# Fitting a nanobody to a glyoxalase-like protein

The surface this nanobody covers is a patchwork of strands, loops and helix, mixing hydrophobic and charged side chains. It belongs to a glyoxalase-like domain-containing protein from Geodermatophilaceae. All structures and outcomes here are computational predictions, untested by experiment.

Target sequence: MSDVRASPILPVSDLDRALEHYAALGFLTSRWSEDYGFAAWRGLELHLSVHEGHDPLRTASAVFLHVPDPDAVHAQWSAAGIGRDLAPEDKPWHVREGAHIDDDGNLLRYGGPIASPS

Starting nanobody: QVQLVESGGGSVQPGESLRLSCQASGRTDDIYYTAWYRQAPGKQRELVARIHSYGRTRYGDSAWGRFTISRDNTRNTVYLQMTSLNVEDTAVYYCNGVVLNVDSPEWLIQYWGRGTQVTVSS

Folding the sequences together gives this model.
Amino acid sequence: MSDVRASPILPVSDLDRALEHYAALGFLTSRWSEDYGFAAWRGLELHLSVHEGHDPLRTASAVFLHVPDPDAVHAQWSAAGIGRDLAPEDKPWHVREGAHIDDDGNLLRYGGPIASPS
Amino acid sequence: QVQLVESGGGSVQPGESLRLSCQASGRTDDIYYTAWYRQAPGKQRELVARIHSYGRTRYGDSAWGRFTISRDNTRNTVYLQMTSLNVEDTAVYYCNGVVLNVDSPEWLIQYWGRGTQVTVSS
């Protein structure tokens, strides 16, 4: 087991809106300050950092989430009716992969196994 | 490929209203948001309003309280309703469509219309 963990720090333009967004996806959210918050989901911890003048078109913020069931993630997140979702597809690199992008241009790619190993 | 065609521009007097239309065609299913920008002579292009595919809107400072962005999905058209127009609203208004493509290195791809002129003068 690794003793190093990562908590992605995502830029946002409005912390209240961002907290509401991730809560609607099923994250447990909390506020640290007026400009900094957290979103936790299934062992993942995201940090949300306010950047004044943030432009979703100029960010390259992305994470890849390894999940056991990408179709279940898609079902949960697309049901929230916020952001933009791409349904999982089997990729040539042997991962079934979907995506979600929030209003700040932060891309959450997620993937899991296509089939059980023999 | 997405094509965007603006219409509804023209000349009006201060205090009057206009409705701009942006009709999208082509591969419109992956639109992340549609926006209106404007550029007055000698000024930088600025955001007027945007509407995300799920309906959330944002407005630039110049549009607050006077302009409304809306979408008609049956016509693939986004509207900008402008009211209480004044001379500072004179500009070329551009439709901007942004498409999500996770297979691209830049996963947000922008498309632009040619623009429509709005002139407010007495």

Numbering is sequential along each chain, not an antibody scheme. Target residues are labelled as such; all others belong to the nanobody, including its binding loops, CDR1 to CDR3. Each variant is compared with the baseline, the best design so far.

## 1. Positions 54 and 98

Asparagine goes in place of Tyr54 in CDR2, which lies against target Gly81, Ile82 and Gly83 and hydrogen-bonds to target Asp103. Methionine goes in place of Val98 in CDR3, which touches target Leu57. The variant is predicted to bind far worse. No reliable pose emerges; asparagine may be too short to replace the ring, though methionine could also be responsible.

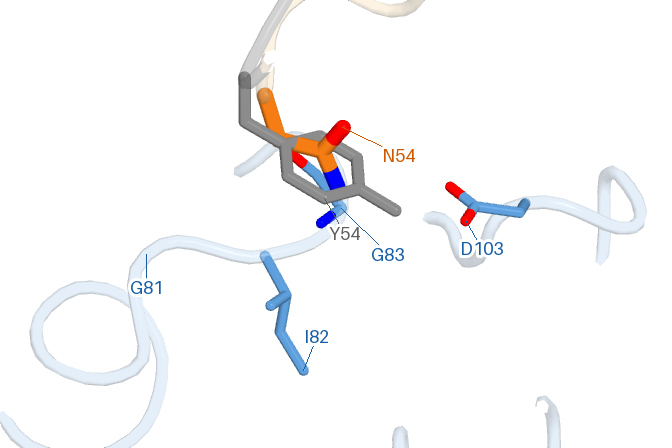
Asparagine in place of Tyr54, overlaid on the earlier pose near target Gly81 to Gly83 and Asp103, with the old side chain gray, the new orange and the target blue. In every panel, a dashed line is a polar contact in that particular model; the text goes by what most predictions agree on, which may be fewer bonds.

## 2. Positions 32 and 107

This variant has phenylalanine in place of Tyr32 (CDR1) and tyrosine in place of Trp107 (CDR3). Tyr32 touches target Ile101 and hydrogen-bonds to the target backbone at Asp102 and Gly105; Trp107 covers target Ala60 to Ala62 and Leu107. The calculation sees little difference. Phe32 loses those hydrogen bonds, while Tyr107 bonds to the backbone of target Ser61 and Gly105, so loss and gain may cancel.

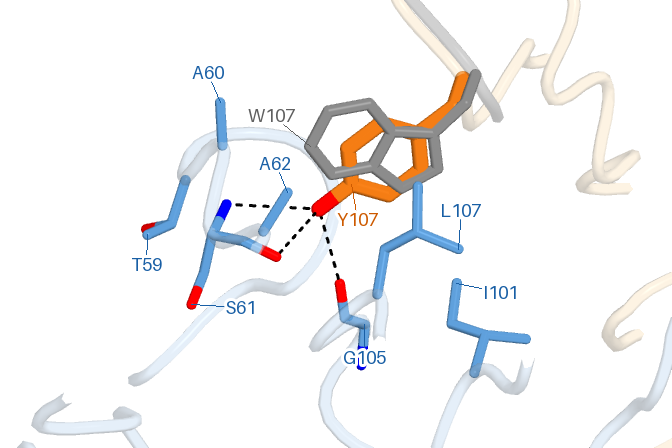
Tyrosine in place of Trp107, near target Ser61, Gly105 and Leu107.

## 3. Positions 32 and 54

Methionine in place of Tyr32 and serine in place of Tyr54 alter two residues that hydrogen-bond to the target's Asp102–Gly105 stretch. The calculation strongly disfavors the pair. The pose is uncertain, plausibly because two supporting rings disappear together.

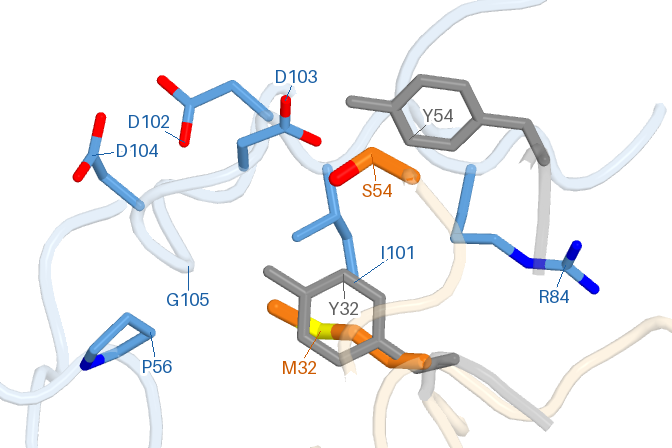
Methionine in place of Tyr32 and serine in place of Tyr54, near target Ile101 to Gly105.

## 4. Positions 56 and 100

Arg56 in CDR2 forms a salt bridge with target Asp103, close to target Arg17, and Leu100 in CDR3 rests on target Leu86 and Ile101. With aspartate in place of Arg56 and glutamine in place of Leu100, predicted binding is much worse. The model cannot place this variant reliably. Charge repulsion from target Asp103 and a polar group on a hydrophobic patch are both possible causes.

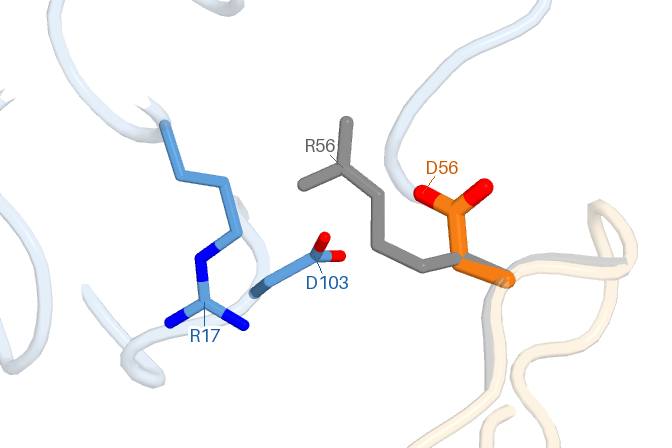
Aspartate in place of Arg56, overlaid on the earlier pose near target Arg17 and Asp103.

## 5. Positions 53, 54 and 100

The edits are arginine in place of Ser53, which grazes target Gly83 and Arg84; leucine in place of Tyr54, the partner of target Asp103; and valine in place of Leu100, beside target Leu86. The variant is heavily disfavored by the calculation. Without a trustworthy pose, the added charge, missing hydroxyl and shorter side chain all remain suspects.

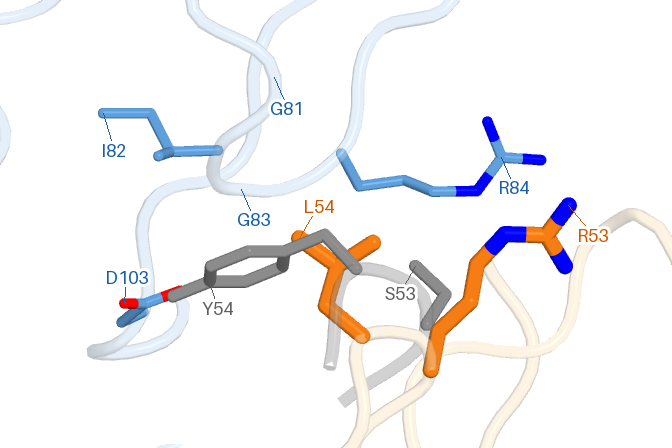
Leucine in place of Tyr54 and arginine in place of Ser53, near target Gly83, Arg84 and Asp103.

## 6. Position 100

Phenylalanine goes in place of Leu100, on target Leu86 and Ile101. This variant is predicted to bind worse. The ring keeps both contacts and also reaches target Arg84, Ala99 and Leu107, so the contacts do not explain the decline.

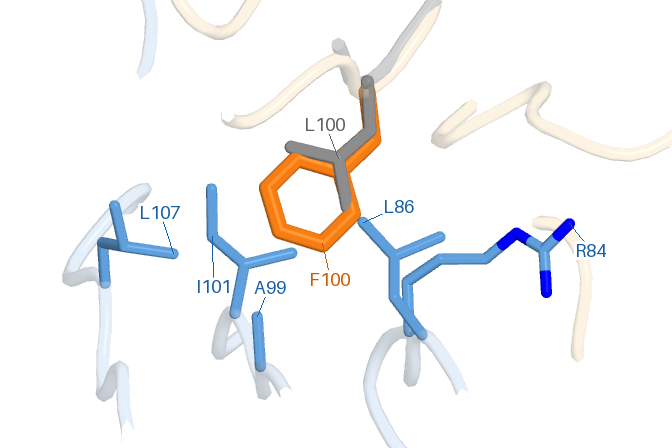
Phenylalanine in place of Leu100, among target Leu86, Ala99 and Ile101.

## 7. Positions 29 and 54

Here glutamate stands in place of Asp29 (CDR1), whose backbone hydrogen-bonds to target Arg84, and phenylalanine in place of Tyr54, which bonds to target Asp103. Predicted binding falls sharply, and no dependable pose is found. A backbone bond could survive a side-chain change, making the missing hydroxyl the likelier cause, though this pair cannot prove it.

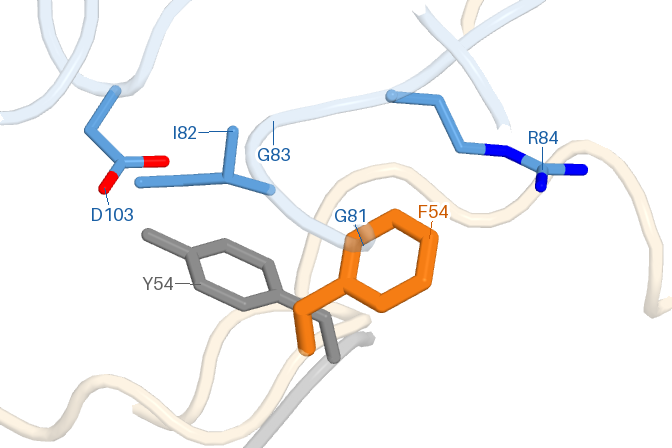
Phenylalanine in place of Tyr54, near target Ile82 and Asp103.

## 8. Positions 52 and 100

Tyrosine in place of His52, a CDR2 residue touching target Asp103, accompanies phenylalanine in place of Leu100, on target Leu86 and Ile101. The calculation favors the pair, which becomes the baseline. Tyr52 adds a hydrogen bond to the backbone of target Asp103, while Phe100 makes the same contacts as in variant 6. Only Tyr52 separates the two variants, so its new bond probably explains the gain.

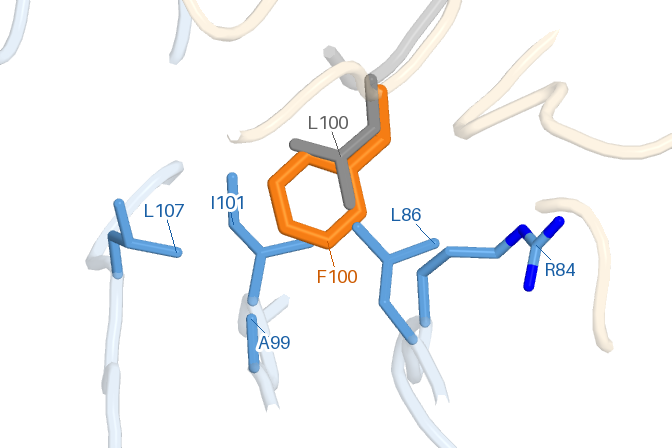
Phenylalanine in place of Leu100, near target Arg84, Leu86 and Ile101.

## 9. Positions 31, 58 and 110

This variant puts leucine in place of Ile31 (CDR1), isoleucine in place of Arg58 (CDR2) and glutamate in place of Gln110 (CDR3). The old residues respectively make a backbone hydrogen bond to target Arg84, hydrogen-bond to target Ser13 and touch target Leu57. It is predicted to bind better, and all three edits carry forward. Leu31 only brushes target Arg84, Ile58 grazes target Arg17, and Glu110 stays on target Leu57, offering no clear explanation.

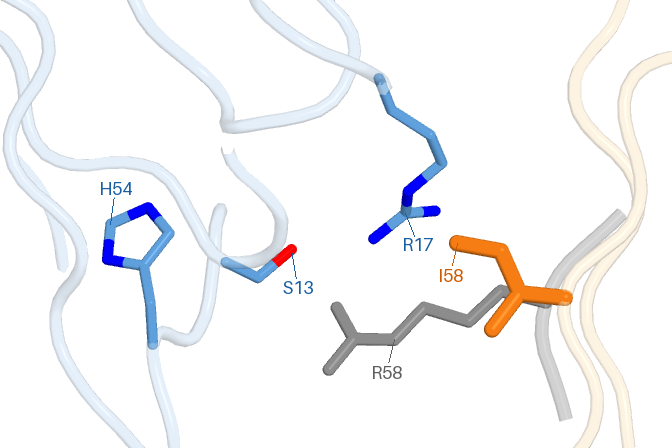
Isoleucine in place of Arg58, near target Ser13 and Arg17.

## 10. Position 107

Tyrosine goes in place of Trp107, which covers target Ala60 to Ala62 and Leu107 and now bonds to the backbone of target Gly105. The edit is favored by the calculation and joins the baseline. Tyr107 hydrogen-bonds to the target backbone at both Ser61 and Gly105 and touches target Ile101 and Leu107. The extra bond may help; in variant 2, Phe32 or the different background could have masked it.

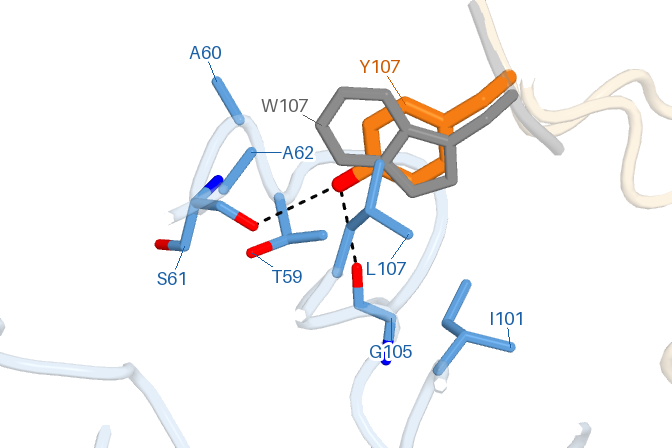
Tyrosine in place of Trp107, near target Ser61, Ile101 and Gly105.

## 11. Positions 52 and 54

Histidine goes in place of both Tyr52 and Tyr54, each hydrogen-bonded to target Asp103. The result is predicted to bind worse, so the tyrosines stay. Both histidines still bond to that aspartate, but the bond from position 52 to its backbone and the contact between position 54 and target Arg84 are gone. The shorter rings may fit less snugly.

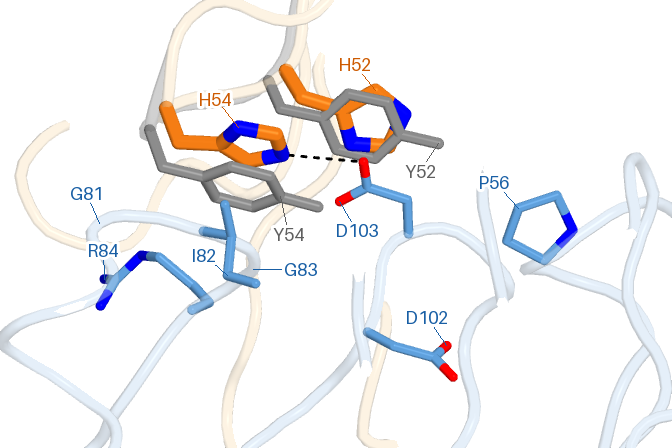
Histidine in place of Tyr52 and Tyr54, around target Asp103.

## 12. Position 58

Arginine returns in place of Ile58, which now rests against target Arg17. Predicted binding is about the same, and Ile58 stays. Arg58 regains the hydrogen bond to target Ser13 but brings positive charge near target Arg17, perhaps an even trade. This suggests that Ile58 contributed little in variant 9.

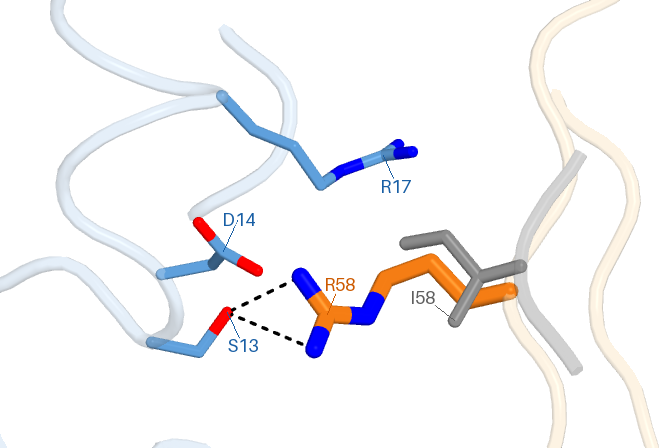
Arginine in place of Ile58, near target Ser13, Asp14 and Arg17.

## 13. Positions 32 and 54

The edits are histidine in place of Tyr32, which bonds to the target backbone at Asp102, Asp103 and Gly105, and arginine in place of Tyr54, which bonds to target Asp103. The calculation disfavors them by a wide margin. His32 touches only target Arg84, and Arg54 bonds to the backbone of target Gly83 instead of pairing with the aspartate. Losing both holds on that loop probably accounts for the drop.

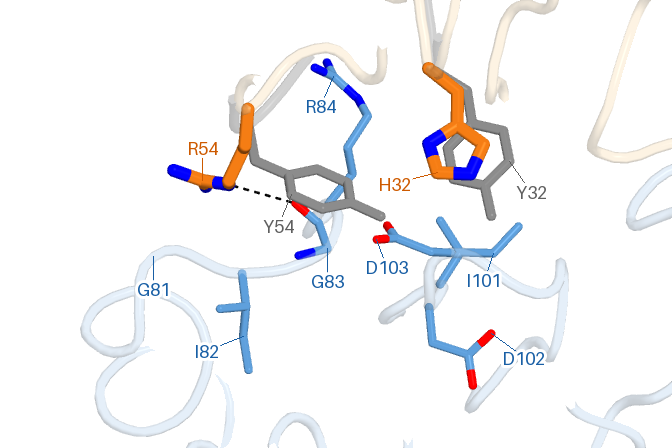
Histidine in place of Tyr32 and arginine in place of Tyr54, near target Gly83, Arg84 and Asp103.

## 14. Positions 32 and 58

Tryptophan goes in place of both Tyr32, on target Ile101 and the adjoining loop, and Ile58, on target Arg17. This variant is predicted to bind better and becomes the baseline. Trp32 gives up the hydrogen bonds but spans target Pro56, Arg84, Ile101, Asp103 and Gly105. Trp58 covers target Ser13, Asp14 and Arg17, and Arg56 gains a salt bridge to target Glu20. Broader packing plausibly helps, though neither tryptophan can be credited alone.

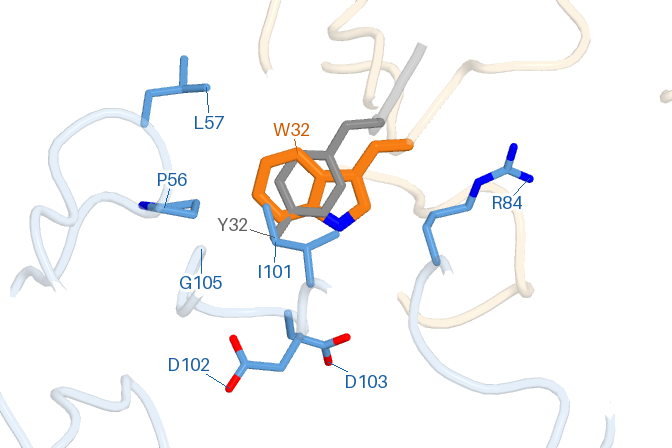
Tryptophan in place of Tyr32, near target Pro56, Arg84 and Ile101.

## 15. Position 56

Glycine goes in place of Arg56, which bridges target Glu20 and Asp103, touches target Ile82 and bonds to the backbone of target Arg17. The calculation disfavors the edit. Gly56 hardly reaches target Arg17, suggesting that the lost interactions outweigh any relief from separating two positive charges.

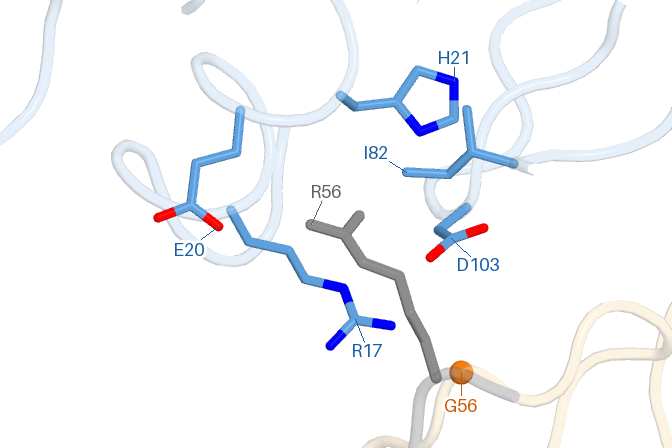
Glycine in place of Arg56, near target Arg17, Glu20 and Asp103.

## 16. Positions 52, 53 and 100

This variant has glutamine in place of Tyr52, bonded to target Asp103; aspartate in place of Ser53, grazing target Arg84; and lysine in place of Phe100, seated among target Leu86, Ala99 and Ile101. It is predicted to bind far worse. Its placement is unresolved. A charge on the hydrophobic patch is a plausible cause, but the other edits may contribute.

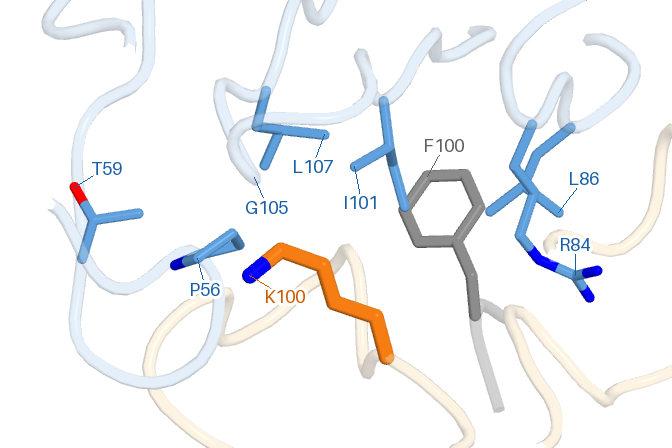
Lysine in place of Phe100, near target Leu86, Ile101 and Leu107.

## 17. Positions 56 and 107

Serine in place of Arg56, the partner of target Glu20 and Asp103, comes with isoleucine in place of Tyr107, which now lies on target Leu86, Ala99, Leu107 and Arg109. The calculation strongly disfavors this combination. Ser56 makes only glancing contacts and Ile107 no consistent ones, so the nanobody probably loses support in two loops at once.

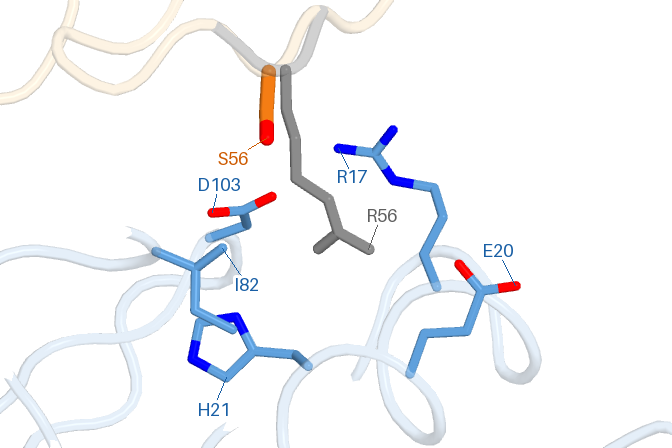
Serine in place of Arg56, near target Arg17, Glu20 and Asp103.

## 18. Position 54

Phenylalanine goes in place of Tyr54, which lies along target Ile82 to Arg84 and hydrogen-bonds to target Asp103. Predicted binding is far worse. Phe54 touches only target Gly81 and Ile82. Since the edit removes just a hydroxyl, that group's bond to the aspartate appears to hold the ring in position.

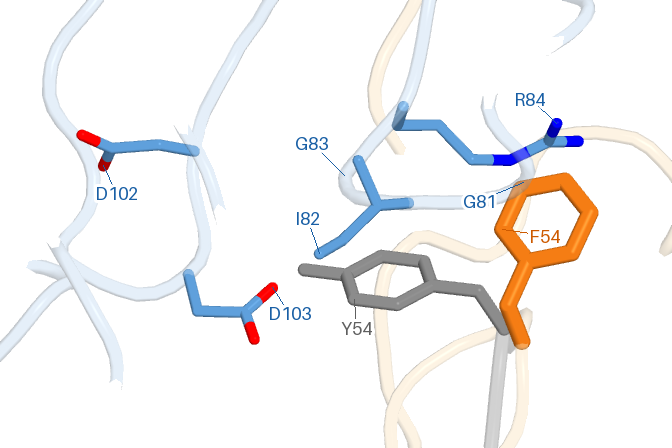
Phenylalanine in place of Tyr54, near target Gly81, Ile82 and Asp103.

## 19. Positions 54 and 107

Leucine goes in place of Tyr54, beside target Asp103, and glutamate in place of Tyr107, on target Leu86 and Leu107. The pair is heavily disfavored by the calculation, with no convincing pose. Leucine cannot supply the hydrogen bond, and glutamate likely suits the hydrophobic surface poorly.

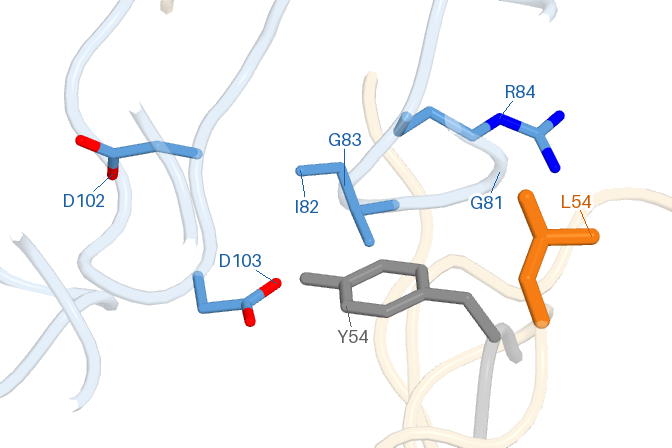
Leucine in place of Tyr54, near target Ile82 and Asp103.

## What this target wants from a binder

The best design is variant 14, carrying Leu31, Trp32, Tyr52, Trp58, Phe100, Tyr107 and Glu110. It has a confidently modelled interface and is predicted to bind far better than the starting nanobody.

Final sequence: QVQLVESGGGSVQPGESLRLSCQASGRTDDLWYTAWYRQAPGKQRELVARIYSYGRTWYGDSAWGRFTISRDNTRNTVYLQMTSLNVEDTAVYYCNGVVFNVDSPEYLIEYWGRGTQVTVSS

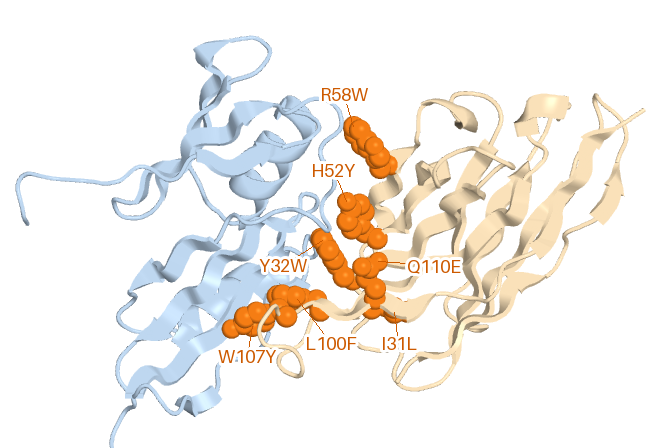
The final complex, with the target pale blue, the nanobody pale orange and changed side chains as orange spheres.

Above all, the predictions favor surrounding target Asp103 from CDR2: Tyr54 donates a hydrogen bond, Tyr52 bonds to its backbone, and Arg56 pairs with both it and target Glu20. Every variant lacking Tyr54 is disfavored, even the one missing only its hydroxyl.

Elsewhere, they favor aromatic coverage: tryptophans at 32 and 58, supported as a pair, and tyrosine at 107. Position 100 appears to need a sizeable hydrophobic side chain against target Leu86 and Ile101, although phenylalanine alone does not improve on leucine.

The predictions argue against replacing Tyr54 or shortening Arg56. Less certainly, because those edits came in combinations, they discourage an acidic residue at 56, polar or charged residues at 100, and giving up the ring at 107.